Q: How does a nanobody grip a surface where methionines, alanines and a tryptophan lie among charged side chains? It has to cover the greasy parts without depriving charges of both water and a partner. The target here is a DUF718 domain protein from Pezizomycotina.

Target sequence: MAPVRRIAQIVHLKPSAVEAYKECHANVWPEVLQQIKECNIRDYSIFFDNERTLFATFKYVGDDYEADMEKMRANPRVREWWAMTDGMQESPIPGAVSSAEGSGWWKVLDEVFYTD

Starting nanobody: QGQLVESGGGLVQPGGSLRLSCADAGDTFRIVMEAWYRQAPGKERELVARIISGTFIDYADFVKGRFTISRDNAKSTLYLQMNSLKPEDTAMYYCARIDRDPERKKTYDYWGQGTRVTVSA

A: The structures and binding effects that follow may be plausible, but all are computed, not measured. Residues are numbered sequentially along each chain, not by an antibody scheme.

Q: What happens to binding when the binder carries D109M?

A: Predicted binding deteriorates. In CDR3, Asp109 forms a salt bridge with the target's Arg77, although it also lies near the like-charged Glu80. With methionine, no reliable pose emerges. The bridge appears to be worth more than relief from that repulsion.

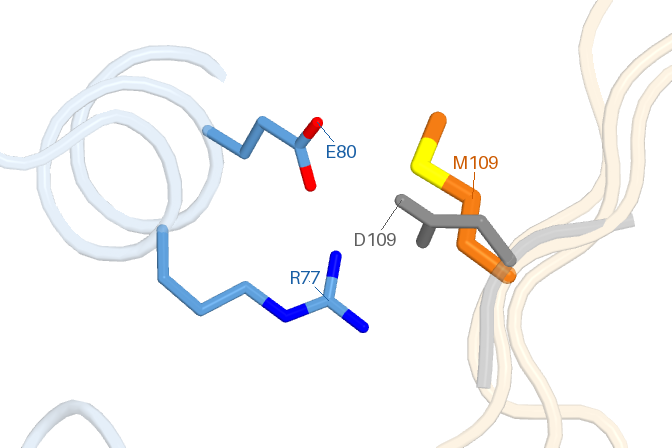
D109M beside Arg77 and Glu80, with the old side chain gray, the new one orange and target residues blue. In every panel, a dashed line is a polar contact in that particular model; the text counts only contacts that most of the models share.

Q: Is the I52M variant expected to keep, gain or lose binding?

A: It is expected to lose some binding. Ile52 in CDR2 rests against the target's Met84 and Met88, and the variant cannot be placed with confidence. Methionine is also hydrophobic, so its longer, more flexible shape may be the difficulty.

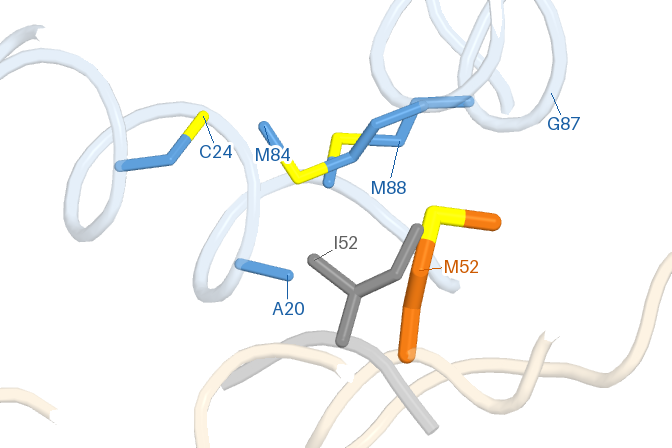
I52M with target residues Ala20, Met84 and Met88.

Q: How does K105L/K106W bind compared with the best design so far?

A: It is predicted to bind more weakly than the starting design, which still leads. In CDR3, Lys105 lies against the target's Pro30, while Lys106 grazes Pro30 and Glu31. The hydrophobic pair leaves the pose uncertain, and neither edit can be blamed alone.

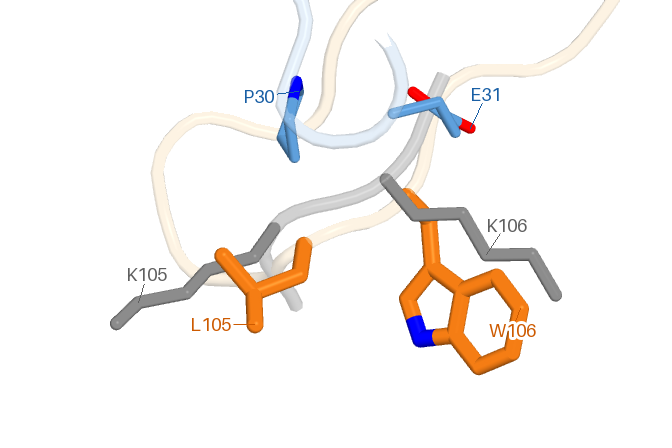
K105L/K106W near the target's Pro30 and Glu31.

Q: Does R50I/T107Y improve recognition of the target?

A: No, predicted recognition worsens. Arg50 in CDR2 hydrogen-bonds to the target's Ala83 backbone. Thr107 in CDR3 touches the target's Trp29 and hydrogen-bonds to Glu31 and Arg77. The variant has no dependable pose, but isoleucine's side chain cannot donate a hydrogen bond, and tyrosine may be too large for threonine's place.

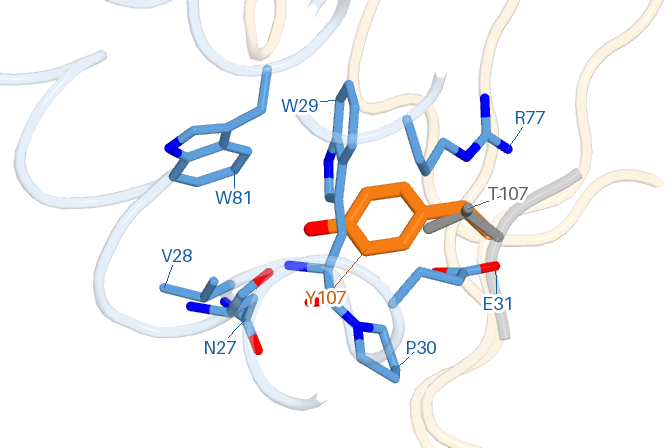
T107Y among target residues including Trp29, Glu31 and Arg77.

Q: What happens when the binder carries R100Y?

A: Predicted binding improves, and the edit is carried forward. Arg100 in CDR3 contacts the target's Asn27 and hydrogen-bonds to its backbone. Tyrosine gives up that bond but lies against both Asn27 and Pro30. A flat ring seems to suit this target loop, even though the binder's Thr107 loses its backbone hydrogen bonds to Glu31 and Arg77.

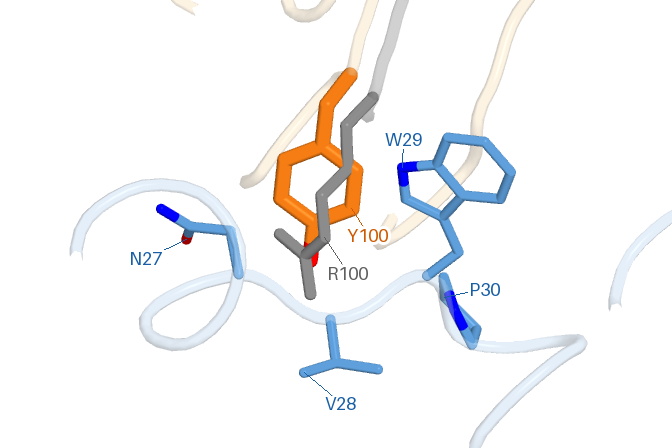
R100Y beside the target loop from Asn27 to Pro30.

Q: Should D58S keep, gain or lose binding?

A: It is expected to lose a great deal. Asp58 in CDR2 only brushes the target's Gly87, yet with serine the binder has no convincing placement. So light a contact does not explain so large a loss.

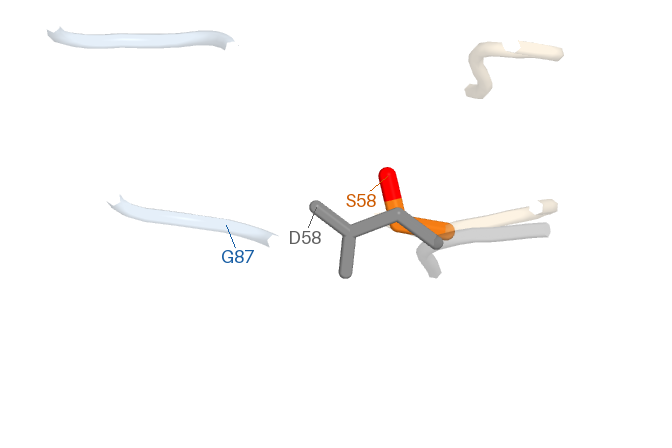
D58S next to the target's Gly87.

Q: How does R50N compare with the best design so far?

A: It is modelled as binding more weakly. The binder's Arg50 reaches the backbone of the target's Ala83, whereas asparagine makes no lasting contact. Asparagine can donate hydrogen bonds too, but is probably too short to span this gap.

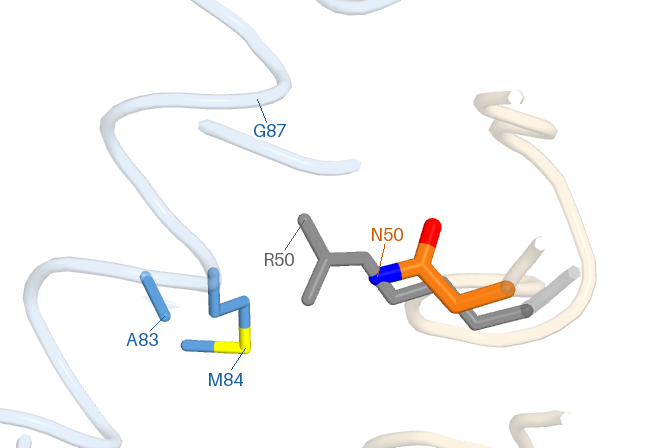
R50N with target residues Ala83, Met84 and Gly87.

Q: Does I52Y confer better recognition?

A: No, computed recognition worsens. Tyrosine keeps the contact with the target's Met84 and adds a hydrogen bond to Glu80, but leaves Met88. The binder's Arg50 trades its Ala83 bond for a salt bridge with Glu80, its Arg30 loses a salt bridge with the target's Glu23, and its Ser53 comes off Ala20. Despite some gains elsewhere, the bulky ring seems to unsettle the fit.

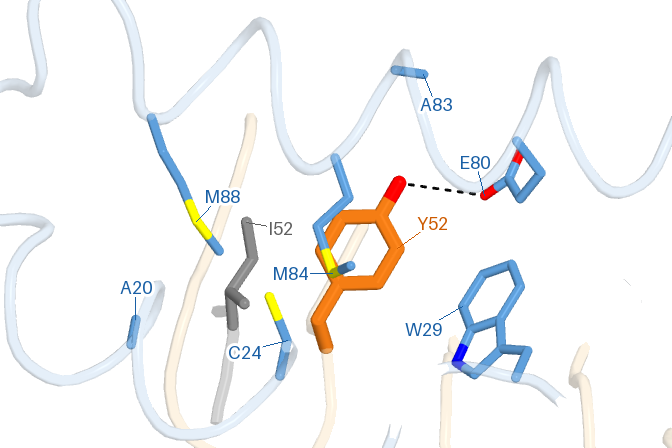
I52Y among target residues including Glu80, Met84 and Met88.

Q: What becomes of binding with I52Y/I98H?

A: It deteriorates sharply in the prediction, with no trustworthy pose. The binder's Ile52 covers the two target methionines, and Ile98 in CDR3 leans on the target's Trp29. The drop exceeds that for I52Y alone, suggesting that polar histidine is a poor partner for the tryptophan, at least in this pairing.

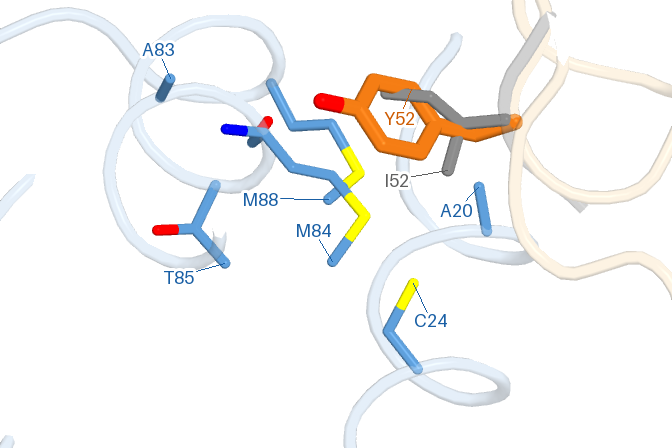
I52Y near target residues Ala20, Met84 and Met88.

Q: Is F56H likely to keep, gain or lose binding?

A: A large loss is expected. Phe56 in CDR2 spans the target's Lys14, Ser16, Ala17, Gly87 and Met88, linking two helical stretches. Histidine leaves the binding mode unresolved. Its smaller, more polar ring presumably covers this patch less well and costs more to remove from water.

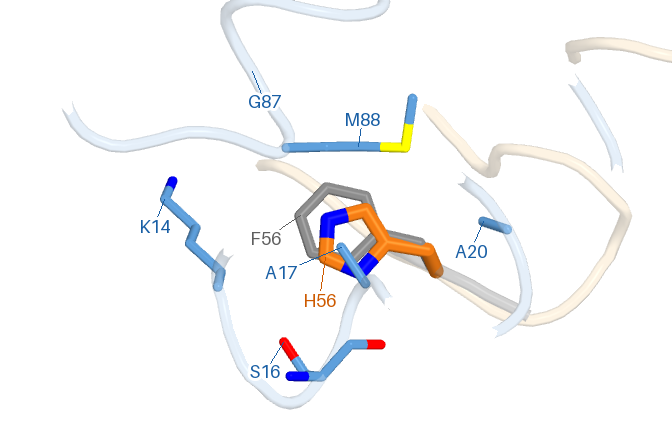
F56H with target residues Lys14, Ser16, Ala17, Gly87 and Met88.

Q: How does I52V bind relative to the best design so far?

A: It is predicted to bind more tightly, so it joins R100Y. Valine retains isoleucine's contacts with the target's Met84 and Met88 and adds Ala20. Being one carbon smaller while still branched may let CDR2 settle closer to the helices.

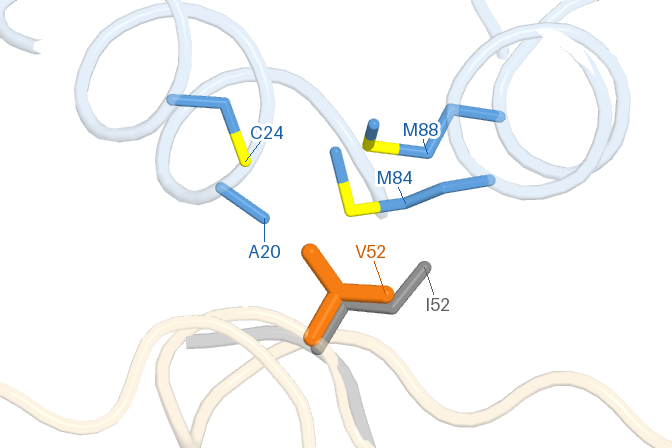
I52V with the target's Ala20, Cys24, Met84 and Met88.

Q: Does F56W improve recognition?

A: No, predicted recognition is far worse. Tryptophan keeps the target's Ala17, Gly87 and Met88 and picks up Ala20, but loses Lys14 and Ser16. Meanwhile the binder's Val52 and Ser53 lose Ala20, and its Thr55 loses the target's Glu19. The larger ring apparently takes space at its neighbours' expense.

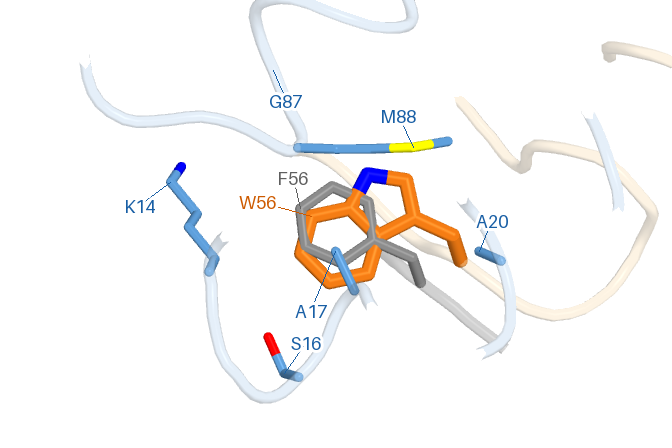
F56W among target residues including Ala17, Ala20 and Met88.

Q: What does T107S do to binding?

A: Modelled binding deteriorates. Serine preserves the hydrogen bonds to the target's Glu31 and Arg77, but the contact with Trp29 disappears. Since serine is threonine without a methyl group, that methyl probably supplies useful packing against the tryptophan.

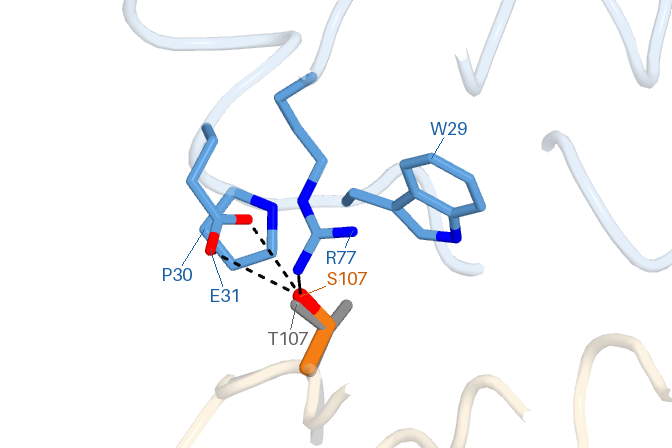
T107S with the target's Trp29, Pro30, Glu31 and Arg77.

Q: Would R30K/S53A keep, gain or lose binding?

A: It is expected to gain, and both edits are kept. In CDR1, Lys30 maintains arginine's salt bridge with the target's Glu23 and also packs against that residue. In CDR2, Ala53 touches the target's Ala20 and Glu23 as serine does, with no hydroxyl to bury. Either change could account for the gain.

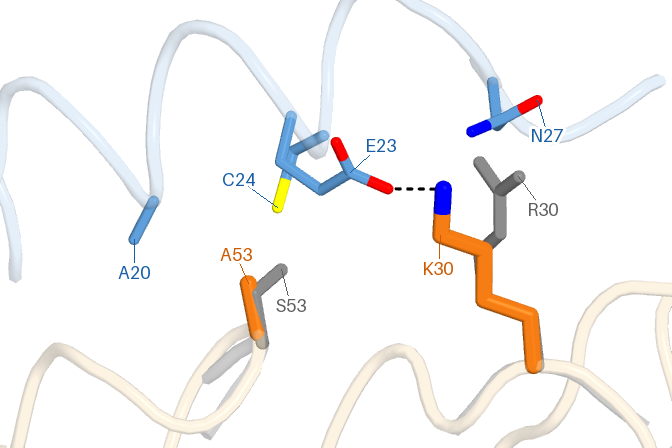
R30K/S53A near the target's Ala20 and Glu23.

Q: How does A53R compare with that design?

A: It is predicted to bind far more weakly. The binder's Ala53 sits against the target helix at Ala20 and Glu23, and arginine yields no credible pose. A positive charge near glutamate might look attractive, but there is probably no room for so long a side chain.

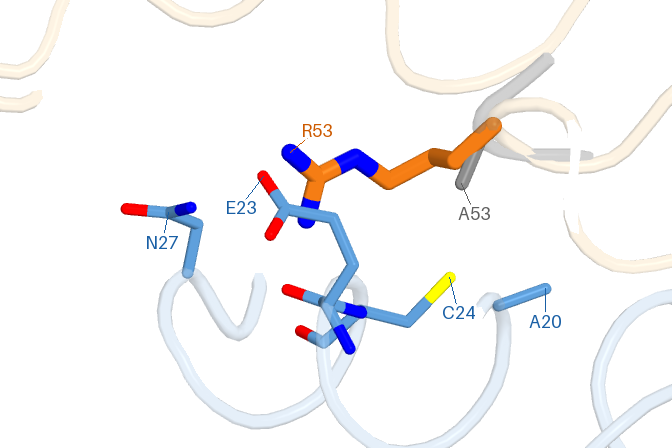
A53R with target residues Ala20, Glu23, Cys24 and Asn27.

Q: Does K30R/Y100R give better recognition?

A: No, restoring both arginines worsens computed recognition. The binder's Arg30 keeps the salt bridge to the target's Glu23 and hydrogen-bonds to Asn27, but loses lysine's packing. Its Arg100 regains the Asn27 backbone bond and gives up the target's Pro30. The binder's Lys105 and Thr107 also recover contacts, so additional hydrogen bonds do not seem to repay the packing lost at the edited positions.

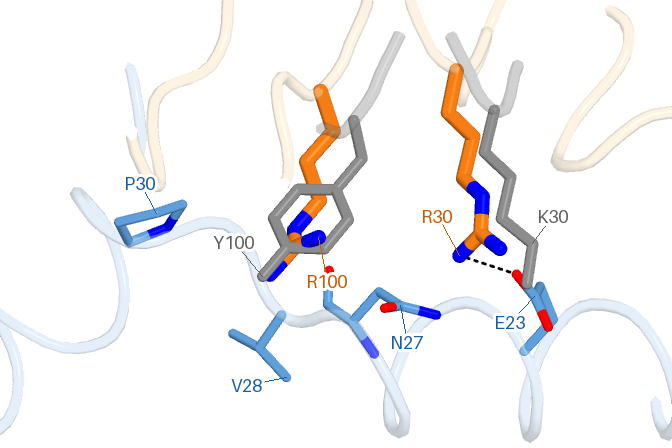
K30R/Y100R near the target's Glu23, Asn27 and Pro30.

Q: What happens with M33Q/Y100F/K106E?

A: Predicted binding improves, and all three edits are carried forward. In CDR1, Met33 rests on the target's Met84, which glutamine only skims. Phe100 keeps tyrosine's contact with the target's Asn27 but not Pro30, and binder position 106 hardly reaches Pro30 with either charge. These contacts do not explain the gain, and no single edit can take the credit.

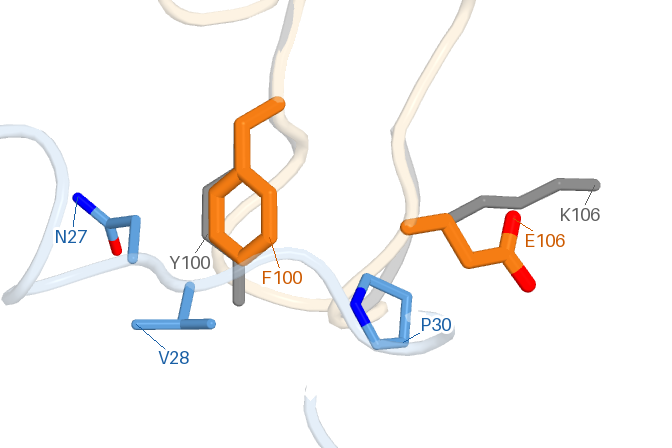
Y100F/K106E beside the target's Asn27, Val28 and Pro30.

Q: Is F56V expected to keep, gain or lose binding?

A: It is expected to lose heavily. Valine holds none of phenylalanine's contacts, from the target's Lys14 across to Met88. The binder's Arg50 and Ile57 gain some packing, while its Val32, Val52 and Thr55 lose some. Hydrophobicity without the ring's reach appears insufficient here.

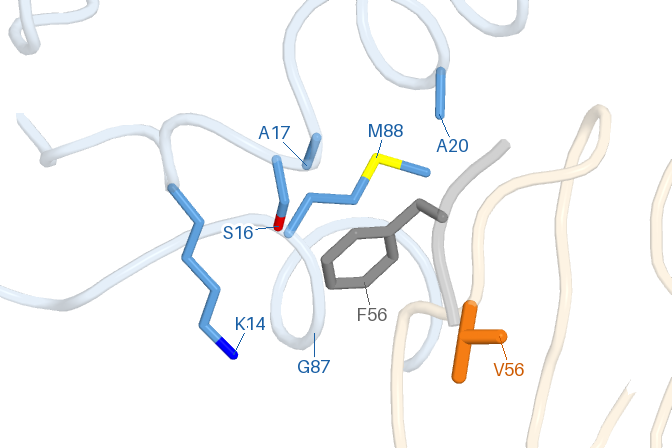
F56V among target residues including Lys14, Ala17 and Met88.

Q: How does I98N bind compared with the best design so far?

A: Far more weakly, in the prediction. The binder's Ile98 lies against the target's Trp29, and with asparagine no settled pose is found. The two side chains are similar in size, which points to a need for nonpolar surface against the indole ring.

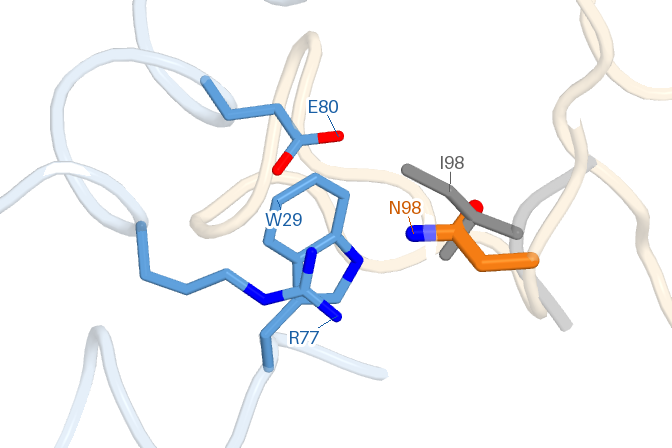
I98N with the target's Trp29, Arg77 and Glu80.

Q: Which design comes out best overall?

A: The one carrying R30K/M33Q/I52V/S53A/R100F/K106E. Its predicted binding is far better than the starting design's, and its interface is modelled with confidence.

Final sequence: QGQLVESGGGLVQPGGSLRLSCADAGDTFKIVQEAWYRQAPGKERELVARIVAGTFIDYADFVKGRFTISRDNAKSTLYLQMNSLKPEDTAMYYCARIDFDPERKETYDYWGQGTRVTVSA

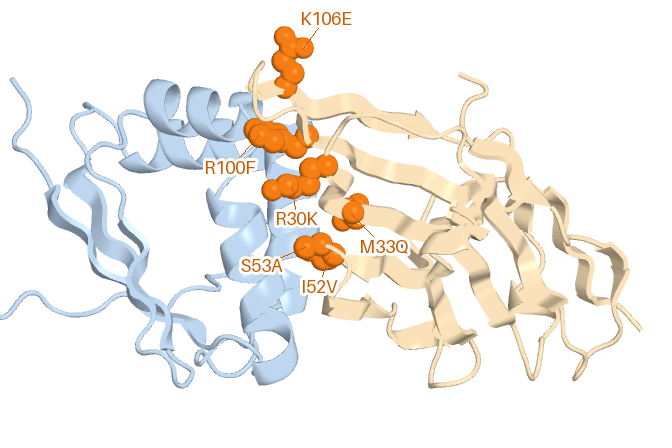
The whole final complex, with the target pale blue, the binder pale orange and side chains that differ from the start as orange spheres.

Q: What does this target want from a binder?

A: The predictions favor closely fitted nonpolar side chains with polar anchors around them. Against the target's Ala20, Met84 and Met88, that means a compact CDR2: valine at 52, a small residue such as alanine at 53, and phenylalanine at 56. The target's Trp29 is covered by the binder's Val32, Ile98 and Thr107, and an aromatic ring at binder position 100 meets the target's Asn27. The binder's Lys30 and Asp109 pair with the target's Glu23 and Arg77, respectively.

The predictions also favor retaining the binder's Arg50 and Asp58, the latter for unclear reasons. In the binder, they argue against longer side chains at 52 and 53, polar ones at 98, removing the methyl at 107 or the charge at 109, and replacing Phe56 with something smaller, larger or more polar.